Student: How does a binder grip a surface where strands and loops mix greasy side chains with arginines, glutamates and small polar groups? My target is a nuclear transport factor 2 family protein from Actinomycetota.

Its sequence: MTVGVDPTPCRALLEGIRARDGDRIAACFGPGAVLRALTPHQLREEHGPEAIADRYRYWLEPLAGFEVVEADATPIADRVRVRYWFRGRDPEKGPQENEHTAYATVESGRISALNLSCAGFRPAGPPDGSAA

The starting minibinder: GEEEFSEEDLELLEEFEEKVLSVLEKGKKEDVNALTDEYFIKLSKAPKSVAKKAYKIVQKIYAEEGFEDDESEEYNPKKWILISIQIMLLSLIN

Predicted complex (target, then binder):
């Protein structure tokens, strides 16, 4: 029963994110891929694998002790829903966390479109949620 | 007018709006995930015009909450709920 969309490129994306490896992230996207990111202040579009990887570098590289807390890539209708929650220490703001939820279109074994909501960075570790 | 929605589509839109407002009032992340999963599937089966109308409904709620001009950097769960719903709907439209 594998009639749904193949989530493999999205799971590879999650592995690239865990490693903060921009080249692995870029490899998940097709040459004409588009990222549409709705952040707290604007809708942003990045076109092509390298621009998309640069956006991820911007989000991820500043964080010390970076970790992905939860991650999931699940077929839904004709897309793959991608969710991940991550944490790290920002050099100026201290511990931070963020969450992305996205819907991916997969074509020819690569991501051709990724529409992503960004919750925005917020202080990590209100005492109970982050301890263990 | 010329944007004639079937009775089923109108009921779907009404149901969606009621659920969005309910989730917005509660402010829980897991309720947003459940809502977006449910309505991604339901709206994917309807014409794109229905998803576009749903998007306008959420945009109106976003504006009514004051978020269009909100310059606050503080985390606001209602804002993030609406942003998550908007990106789900944009994925159906595009």
């Amino acid at each position: 029963m594998t009639v749904g969309v193949d989530p493999t490129p999205c799971r590879a994306l999650l592995e690239g994110i865990r490693a903060r490896d921009g080249d692995r992230i870029a490899a998940c996207f097709g040459p004409g891929a588009v990222l549409r990111a709705l952040t707290p202040h604007q809708l942003r579009e990045e076109h092509g694998p390298e621009a998309i990887a640069d956006r991820y570098r911007y989000w991820l590289e500043p964080l010390a002790g970076f970790e992905v807390v939860e991650a999931d890539a699940t077929p839904i209708a004709d897309r793959v829903r991608v969710r991940y929650w991550f944490r790290g220490r920002d050099p100026e703001k201290g511990p931070q966390e963020n969450e992305h939820t996205a819907y991916a279109t997969v074509e020819s074994g690569r991501i051709s479109a990724l529409n992503l909501s960004c919750a925005g960075f917020r202080p990590a570790g209100p005492p109970d949620g982050s301890a263990a | 007018g010329e944007e004639e929605f079937s009775e089923e589509d109108l009921e779907l839109l009404e149901e969606f709006e009621e659920k969005v407002l309910s989730v917005l009032e509660k402010g829980k992340k897991e309720d947003v995930n459940a809502l977006t999963d449910e309505y991604f599937i339901k709206l994917s089966k309807a014409p794109k015009s229905v998803a576009k109308k749903a998007y306008k409904i959420v945009q109106k709620i976003y504006a009514e909450e004051g978020f269009e001009d909100d310059e606050s950097e503080e985390y606001n769960p209602k804002k993030w709920i609406l942003i998550s719903i908007q990106i789900m709907l944009l994925s159906l439209i595009n």

Tutor: It must cover nonpolar patches while finding partners for the polar groups it buries, here mainly using its second and fourth helices. All structures and binding effects we discuss are computed, not measured.

Student: What does p.Ile83Met do to the interaction?

Tutor: It is predicted to tighten it, and becomes the incumbent, our best design so far. In helix 4, isoleucine touches the target's Leu38, Pro40 and Ser117; methionine trades Ser117 for Thr39. Its flexible, unbranched chain may follow this surface better.

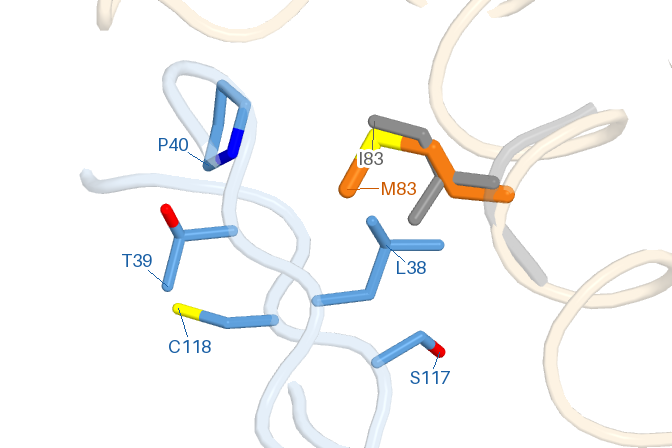
The p.Ile83Met site near target Leu38, Thr39, Pro40 and Ser117, with the old side chain gray, the new orange and target residues blue. In every panel, a dashed line is a polar contact in that particular model; the text follows the consensus of the predictions, so the two can differ.

Student: How does binding shift, if at all, with p.Asn33Thr + p.Ser91Asp?

Tutor: Sharply downward, in the prediction. In helix 2, threonine loses Asn33's hydrogen bonds to target Arg83, and binder Thr36 and Asp37 also release that arginine. In helix 4, Asp91 replaces a backbone hydrogen bond to target Arg79 with a salt bridge. Either mutation could be responsible.

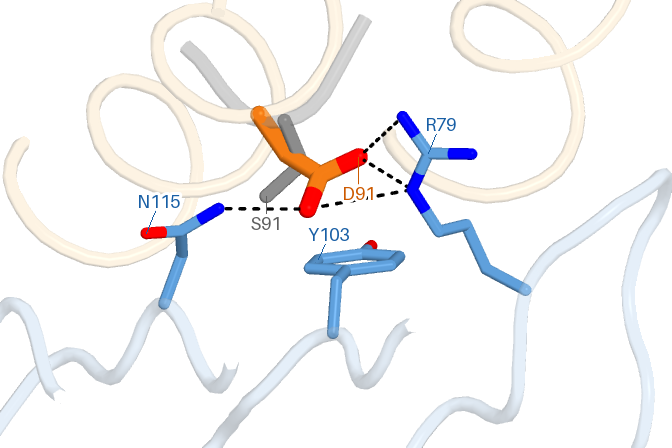
The p.Ser91Asp site with target Arg79, Tyr103 and Asn115.

Student: Is p.Glu71Asp + p.Ser84Gln worth synthesizing for tighter binding?

Tutor: Likely yes; predicted binding improves, and both mutations join the incumbent. Ser84 in helix 4 only grazes target Ser117, whereas glutamine reaches a hydrogen bond with Thr101. The binder's shortened loop residue 71 largely withdraws from target His41. The new bond plausibly helps, but the mutations arrive together.

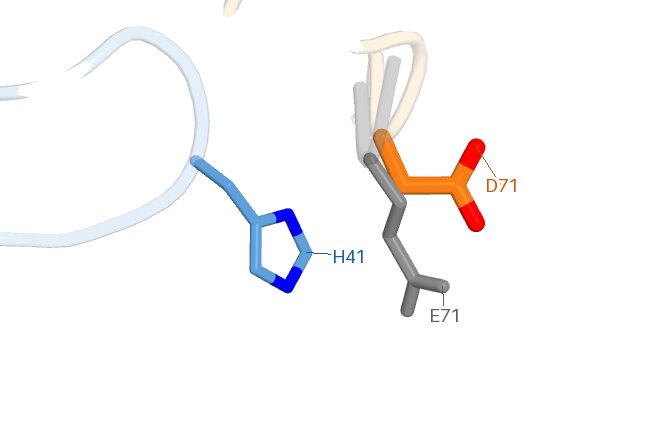
The p.Glu71Asp site with target His41.

Student: Gain, loss or no change from p.Gln84Glu?

Tutor: A predicted loss. Glutamate keeps the hydrogen bond to target Thr101 but brings negative charge near target Glu99, so repulsion is the likely cost.

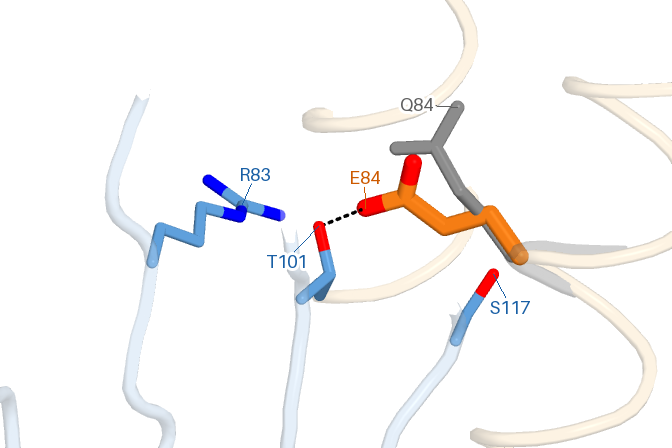
The p.Gln84Glu site with target Arg83, Thr101 and Ser117.

Student: If the binder carries p.Phe40Gln + p.Ser44Val, does binding strengthen?

Tutor: No, it is expected to weaken greatly. Phe40 in helix 2 lies against target Ile76, Ala77, Arg79 and Tyr103. Glutamine keeps most of these neighbors and hydrogen-bonds to Ile76's backbone, but probably fills the space less well than a ring. Binder residue 44 only skims the target either way, though it may share the blame.

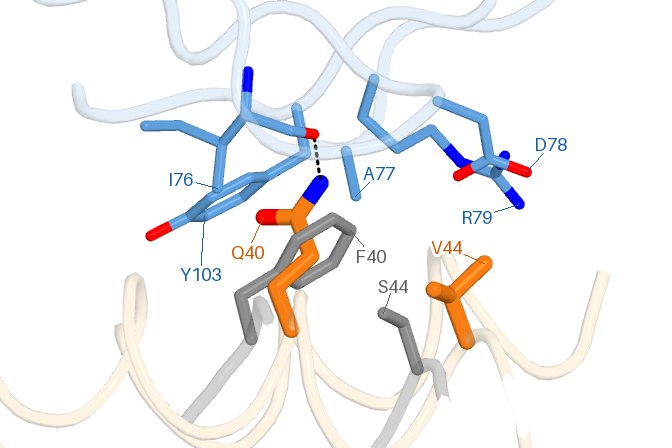
The p.Phe40Gln + p.Ser44Val sites with target Ile76, Ala77, Asp78, Arg79 and Tyr103.

Student: Can you tell me whether p.Tyr62Leu damages the interface or benefits it?

Tutor: Neither; modelled binding holds, and the incumbent stays. Neither side chain makes lasting target contact from helix 3. Binder Asn33 loses its hydrogen bonds to target Arg83 without evident cost.

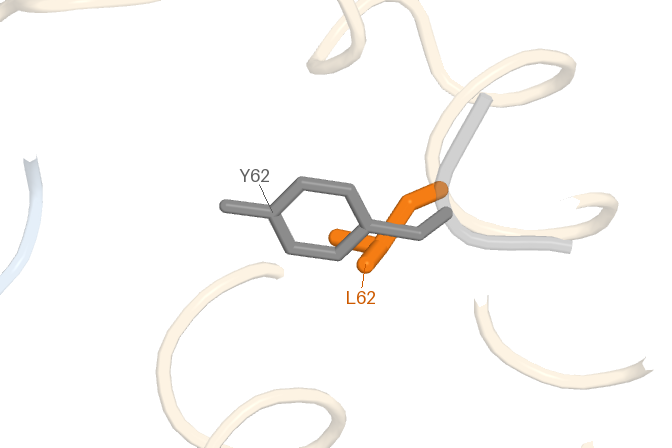
The p.Tyr62Leu site, with no target residue near enough to draw.

Student: What does p.Trp80Phe + p.Ser91Pro do to the interaction?

Tutor: It loosens the predicted interaction greatly. Trp80 in helix 4 hydrogen-bonds to target Glu99 and covers His100 and Ser117 through Ala119; phenylalanine merely rests against Glu99 and Ala119. Pro91 loses serine's contacts with target Tyr103 and Asn115, and may distort the helix. Both mutations could contribute.

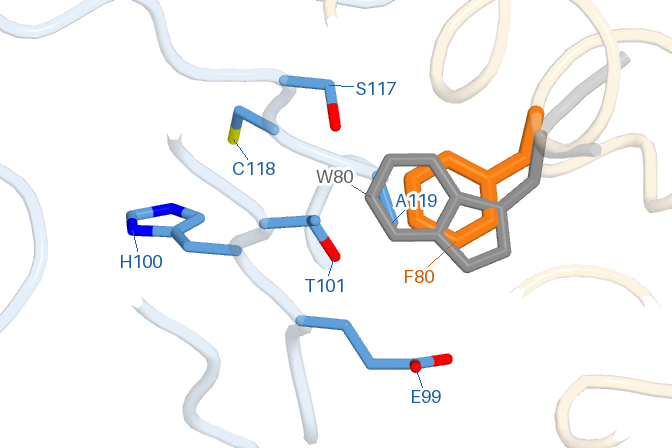
The p.Trp80Phe site with target Glu99, His100, Ser117, Cys118 and Ala119.

Student: Does binding shift with p.Leu90Phe?

Tutor: Predicted binding hardly shifts, so the incumbent stands. Leucine in helix 4 just brushes target Asn115, while phenylalanine settles against Arg36 and Asn115. Binder Asn94 loses its backbone hydrogen bond to target Arg79, perhaps offsetting that gain.

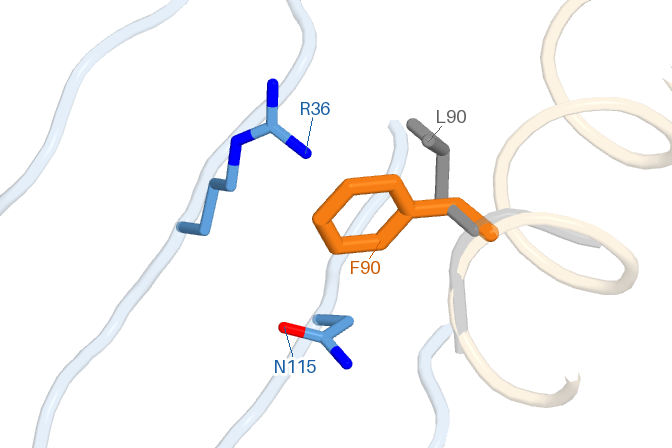
The p.Leu90Phe site with target Arg36 and Asn115.

Student: Is p.Lys29Arg + p.Trp80Leu + p.Gln84Gly worth making?

Tutor: No, it is predicted to bind worse. Arg29 in helix 2 preserves lysine's salt bridges to target Glu70 and Glu99. However, Leu80 retains only Ala119 of tryptophan's target partners, and Gly84 loses the bond to target Thr101. Those smaller side chains probably leave surface uncovered.

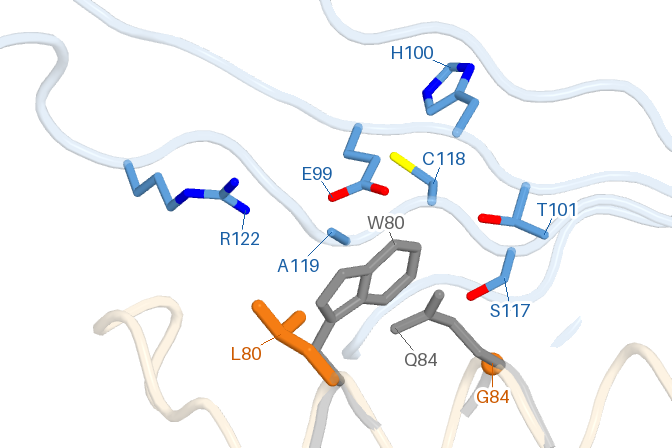
The p.Trp80Leu + p.Gln84Gly sites with target Glu99, Thr101, Ser117 and Ala119.

Student: Gain, loss or no change from p.Met83Phe + p.Gln84Gly + p.Met88Ile?

Tutor: A large computed loss. Phe83 keeps methionine's target neighbors and Ile88 still meets target Tyr103, but Gly84 again gives up target Thr101. Glycine may also destabilize helix 4, which carries all three mutations; their effects cannot be separated.

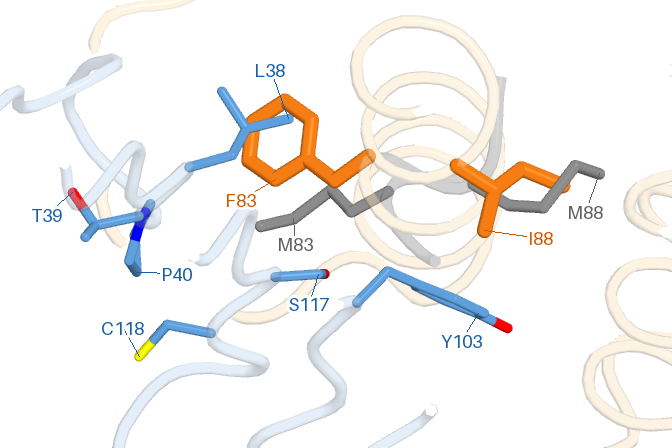
The p.Met83Phe + p.Met88Ile sites with target Leu38, Thr39, Pro40 and Tyr103.

Student: If the binder carries p.Gln84Leu, does binding get stronger?

Tutor: No, it is predicted to weaken. Leucine touches target Thr101 but cannot hydrogen-bond through its side chain. Together with the glutamate variant, this suggests a preference for a neutral polar group.

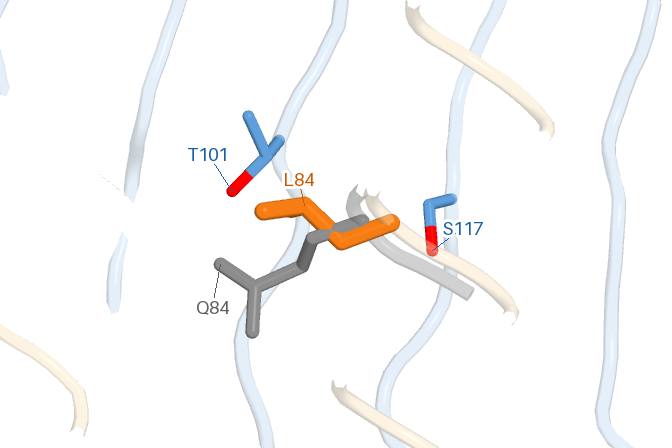
The p.Gln84Leu site with target Thr101 and Ser117.

Student: Does p.Thr36Met + p.Glu68Asp harm or help the interface?

Tutor: Binding is expected to hold, and neither mutation is kept. In helix 2, residue 36 exchanges a hydrogen bond to target Arg83 for packing against Tyr103, possibly an even trade. Binder loop residue 68 has no persistent target contact in either form.

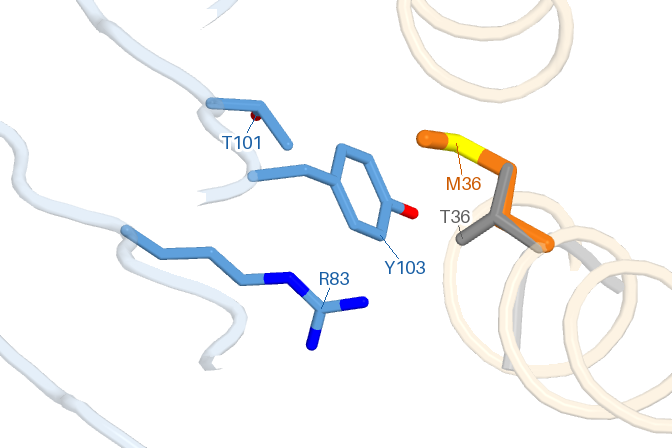
The p.Thr36Met site with target Arg83, Thr101 and Tyr103.

Student: What does p.Lys29Asn + p.Asn33Ser + p.Ile87Val do to the interaction?

Tutor: It loosens it, as modelled. Asn29 forfeits the salt bridges to target Glu70 and Glu99, and Ser33 scarcely reaches target Arg83. Val87 in helix 4 still covers target Asn115 through Ser117, swapping Tyr103 for Leu38. The lost polar contacts seem the likelier cause, though none is isolated.

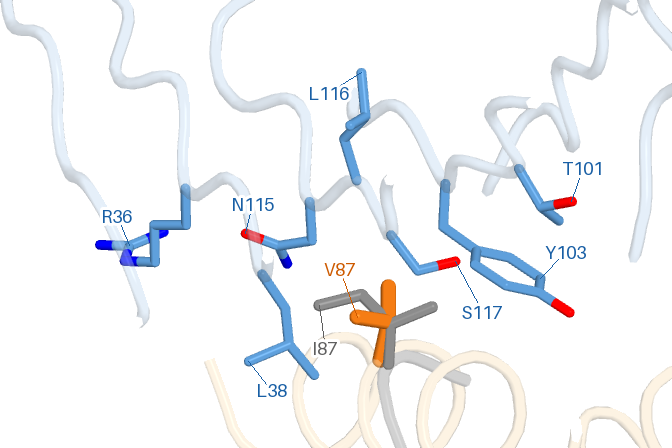
The p.Ile87Val site with target Leu38, Tyr103 and Asn115 through Ser117.

Student: How does binding shift, if at all, with p.Tyr62Leu + p.Ile87Val + p.Leu90Phe?

Tutor: Upward, by prediction, and this variant becomes the incumbent. Leu62 now meets target Pro40, Val87 keeps isoleucine's partners, and Phe90 spreads across target Arg36, Leu38, Leu43 and Asn115. Binder Asp71 also gains hydrogen bonds to target Thr39 and His41's backbone. Neither Leu62 nor Phe90 helps alone, so perhaps the smaller valine lets them settle closer.

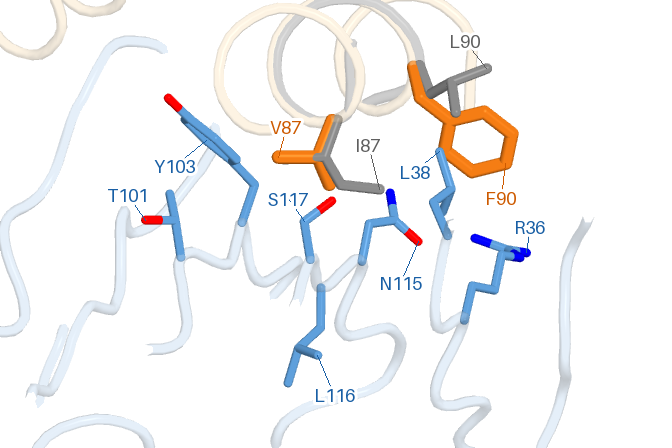
The p.Ile87Val + p.Leu90Phe sites with target Arg36, Leu38, Tyr103 and Asn115.

Student: Is p.Met83Asn worth synthesizing?

Tutor: No, its predicted binding is worse. In this incumbent, Met83 lies against target Pro40 and Ser117. Asparagine hydrogen-bonds to target Ser117 and Leu38's backbone but leaves Pro40. Those bonds may not repay the lost packing and the cost of stripping water from an amide.

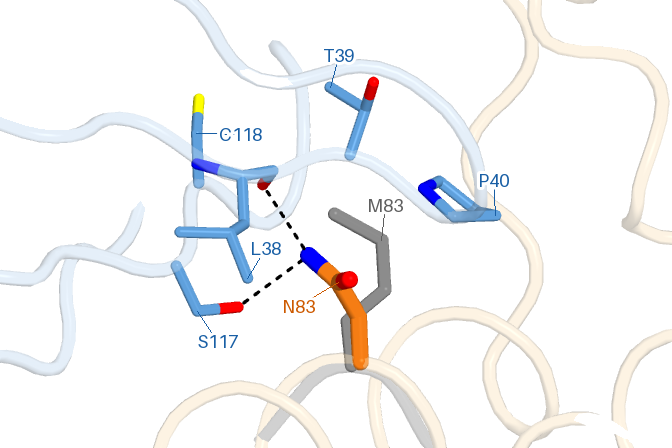
The p.Met83Asn site with target Leu38, Thr39, Pro40 and Ser117.

Student: Gain, loss or no change from p.Ile41Val + p.Met88Val?

Tutor: A computed loss. Residue 41 in helix 2 still touches target Ile76, and residue 88 in helix 4 still touches target Tyr103, so their contacts don't explain it. Binder Tyr75 and Trp80 lose some packing, which may reflect a shifted fit.

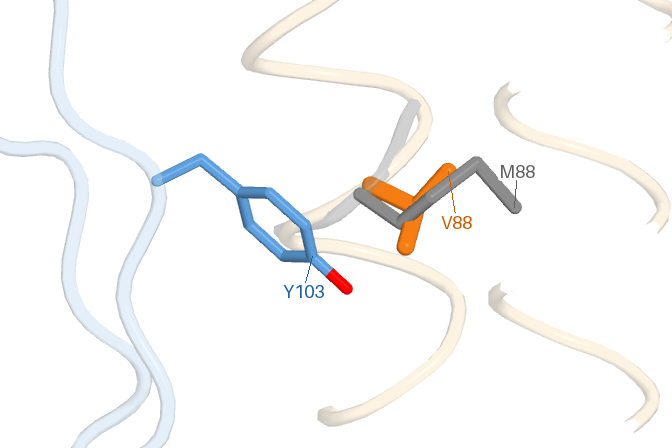
The p.Met88Val site with target Tyr103.

Student: Which design is best overall?

Tutor: The incumbent carrying p.Tyr62Leu + p.Glu71Asp + p.Ile83Met + p.Ser84Gln + p.Ile87Val + p.Leu90Phe. It is predicted to bind far better than the start, with a confidently modelled interface.

Its sequence: GEEEFSEEDLELLEEFEEKVLSVLEKGKKEDVNALTDEYFIKLSKAPKSVAKKAYKIVQKILAEEGFEDDDSEEYNPKKWILMQIQVMLFSLIN

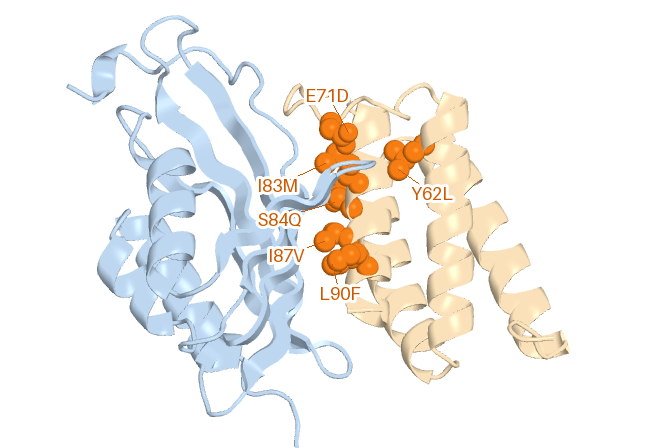
The whole final complex, with the target pale blue, the binder pale orange and side chains differing from the start as orange spheres.

Student: What does this target want from a binder?

Tutor: The predictions favor broad nonpolar coverage: aromatic Phe40 beside target Ile76 and Tyr103, large Trp80 across target Glu99 and Ala119, and flexible Met83 against target Pro40. Binder Leu62, Val87 and Phe90 are favored as a set, with Ile41 and Met88 left full-sized.

Among polar residues, they favor Lys29 pairing with the target's glutamates and Ser91 bonding to target Arg79 and Asn115. At binder position 84, neutral glutamine beats glutamate and leucine, although its bond to target Thr101 is not evident in the final complex. They disfavor asparagine at binder position 83 and, on evidence from combined mutations only, shrinking the aromatics at 40 and 80, glycine at 84, and aspartate or proline at 91.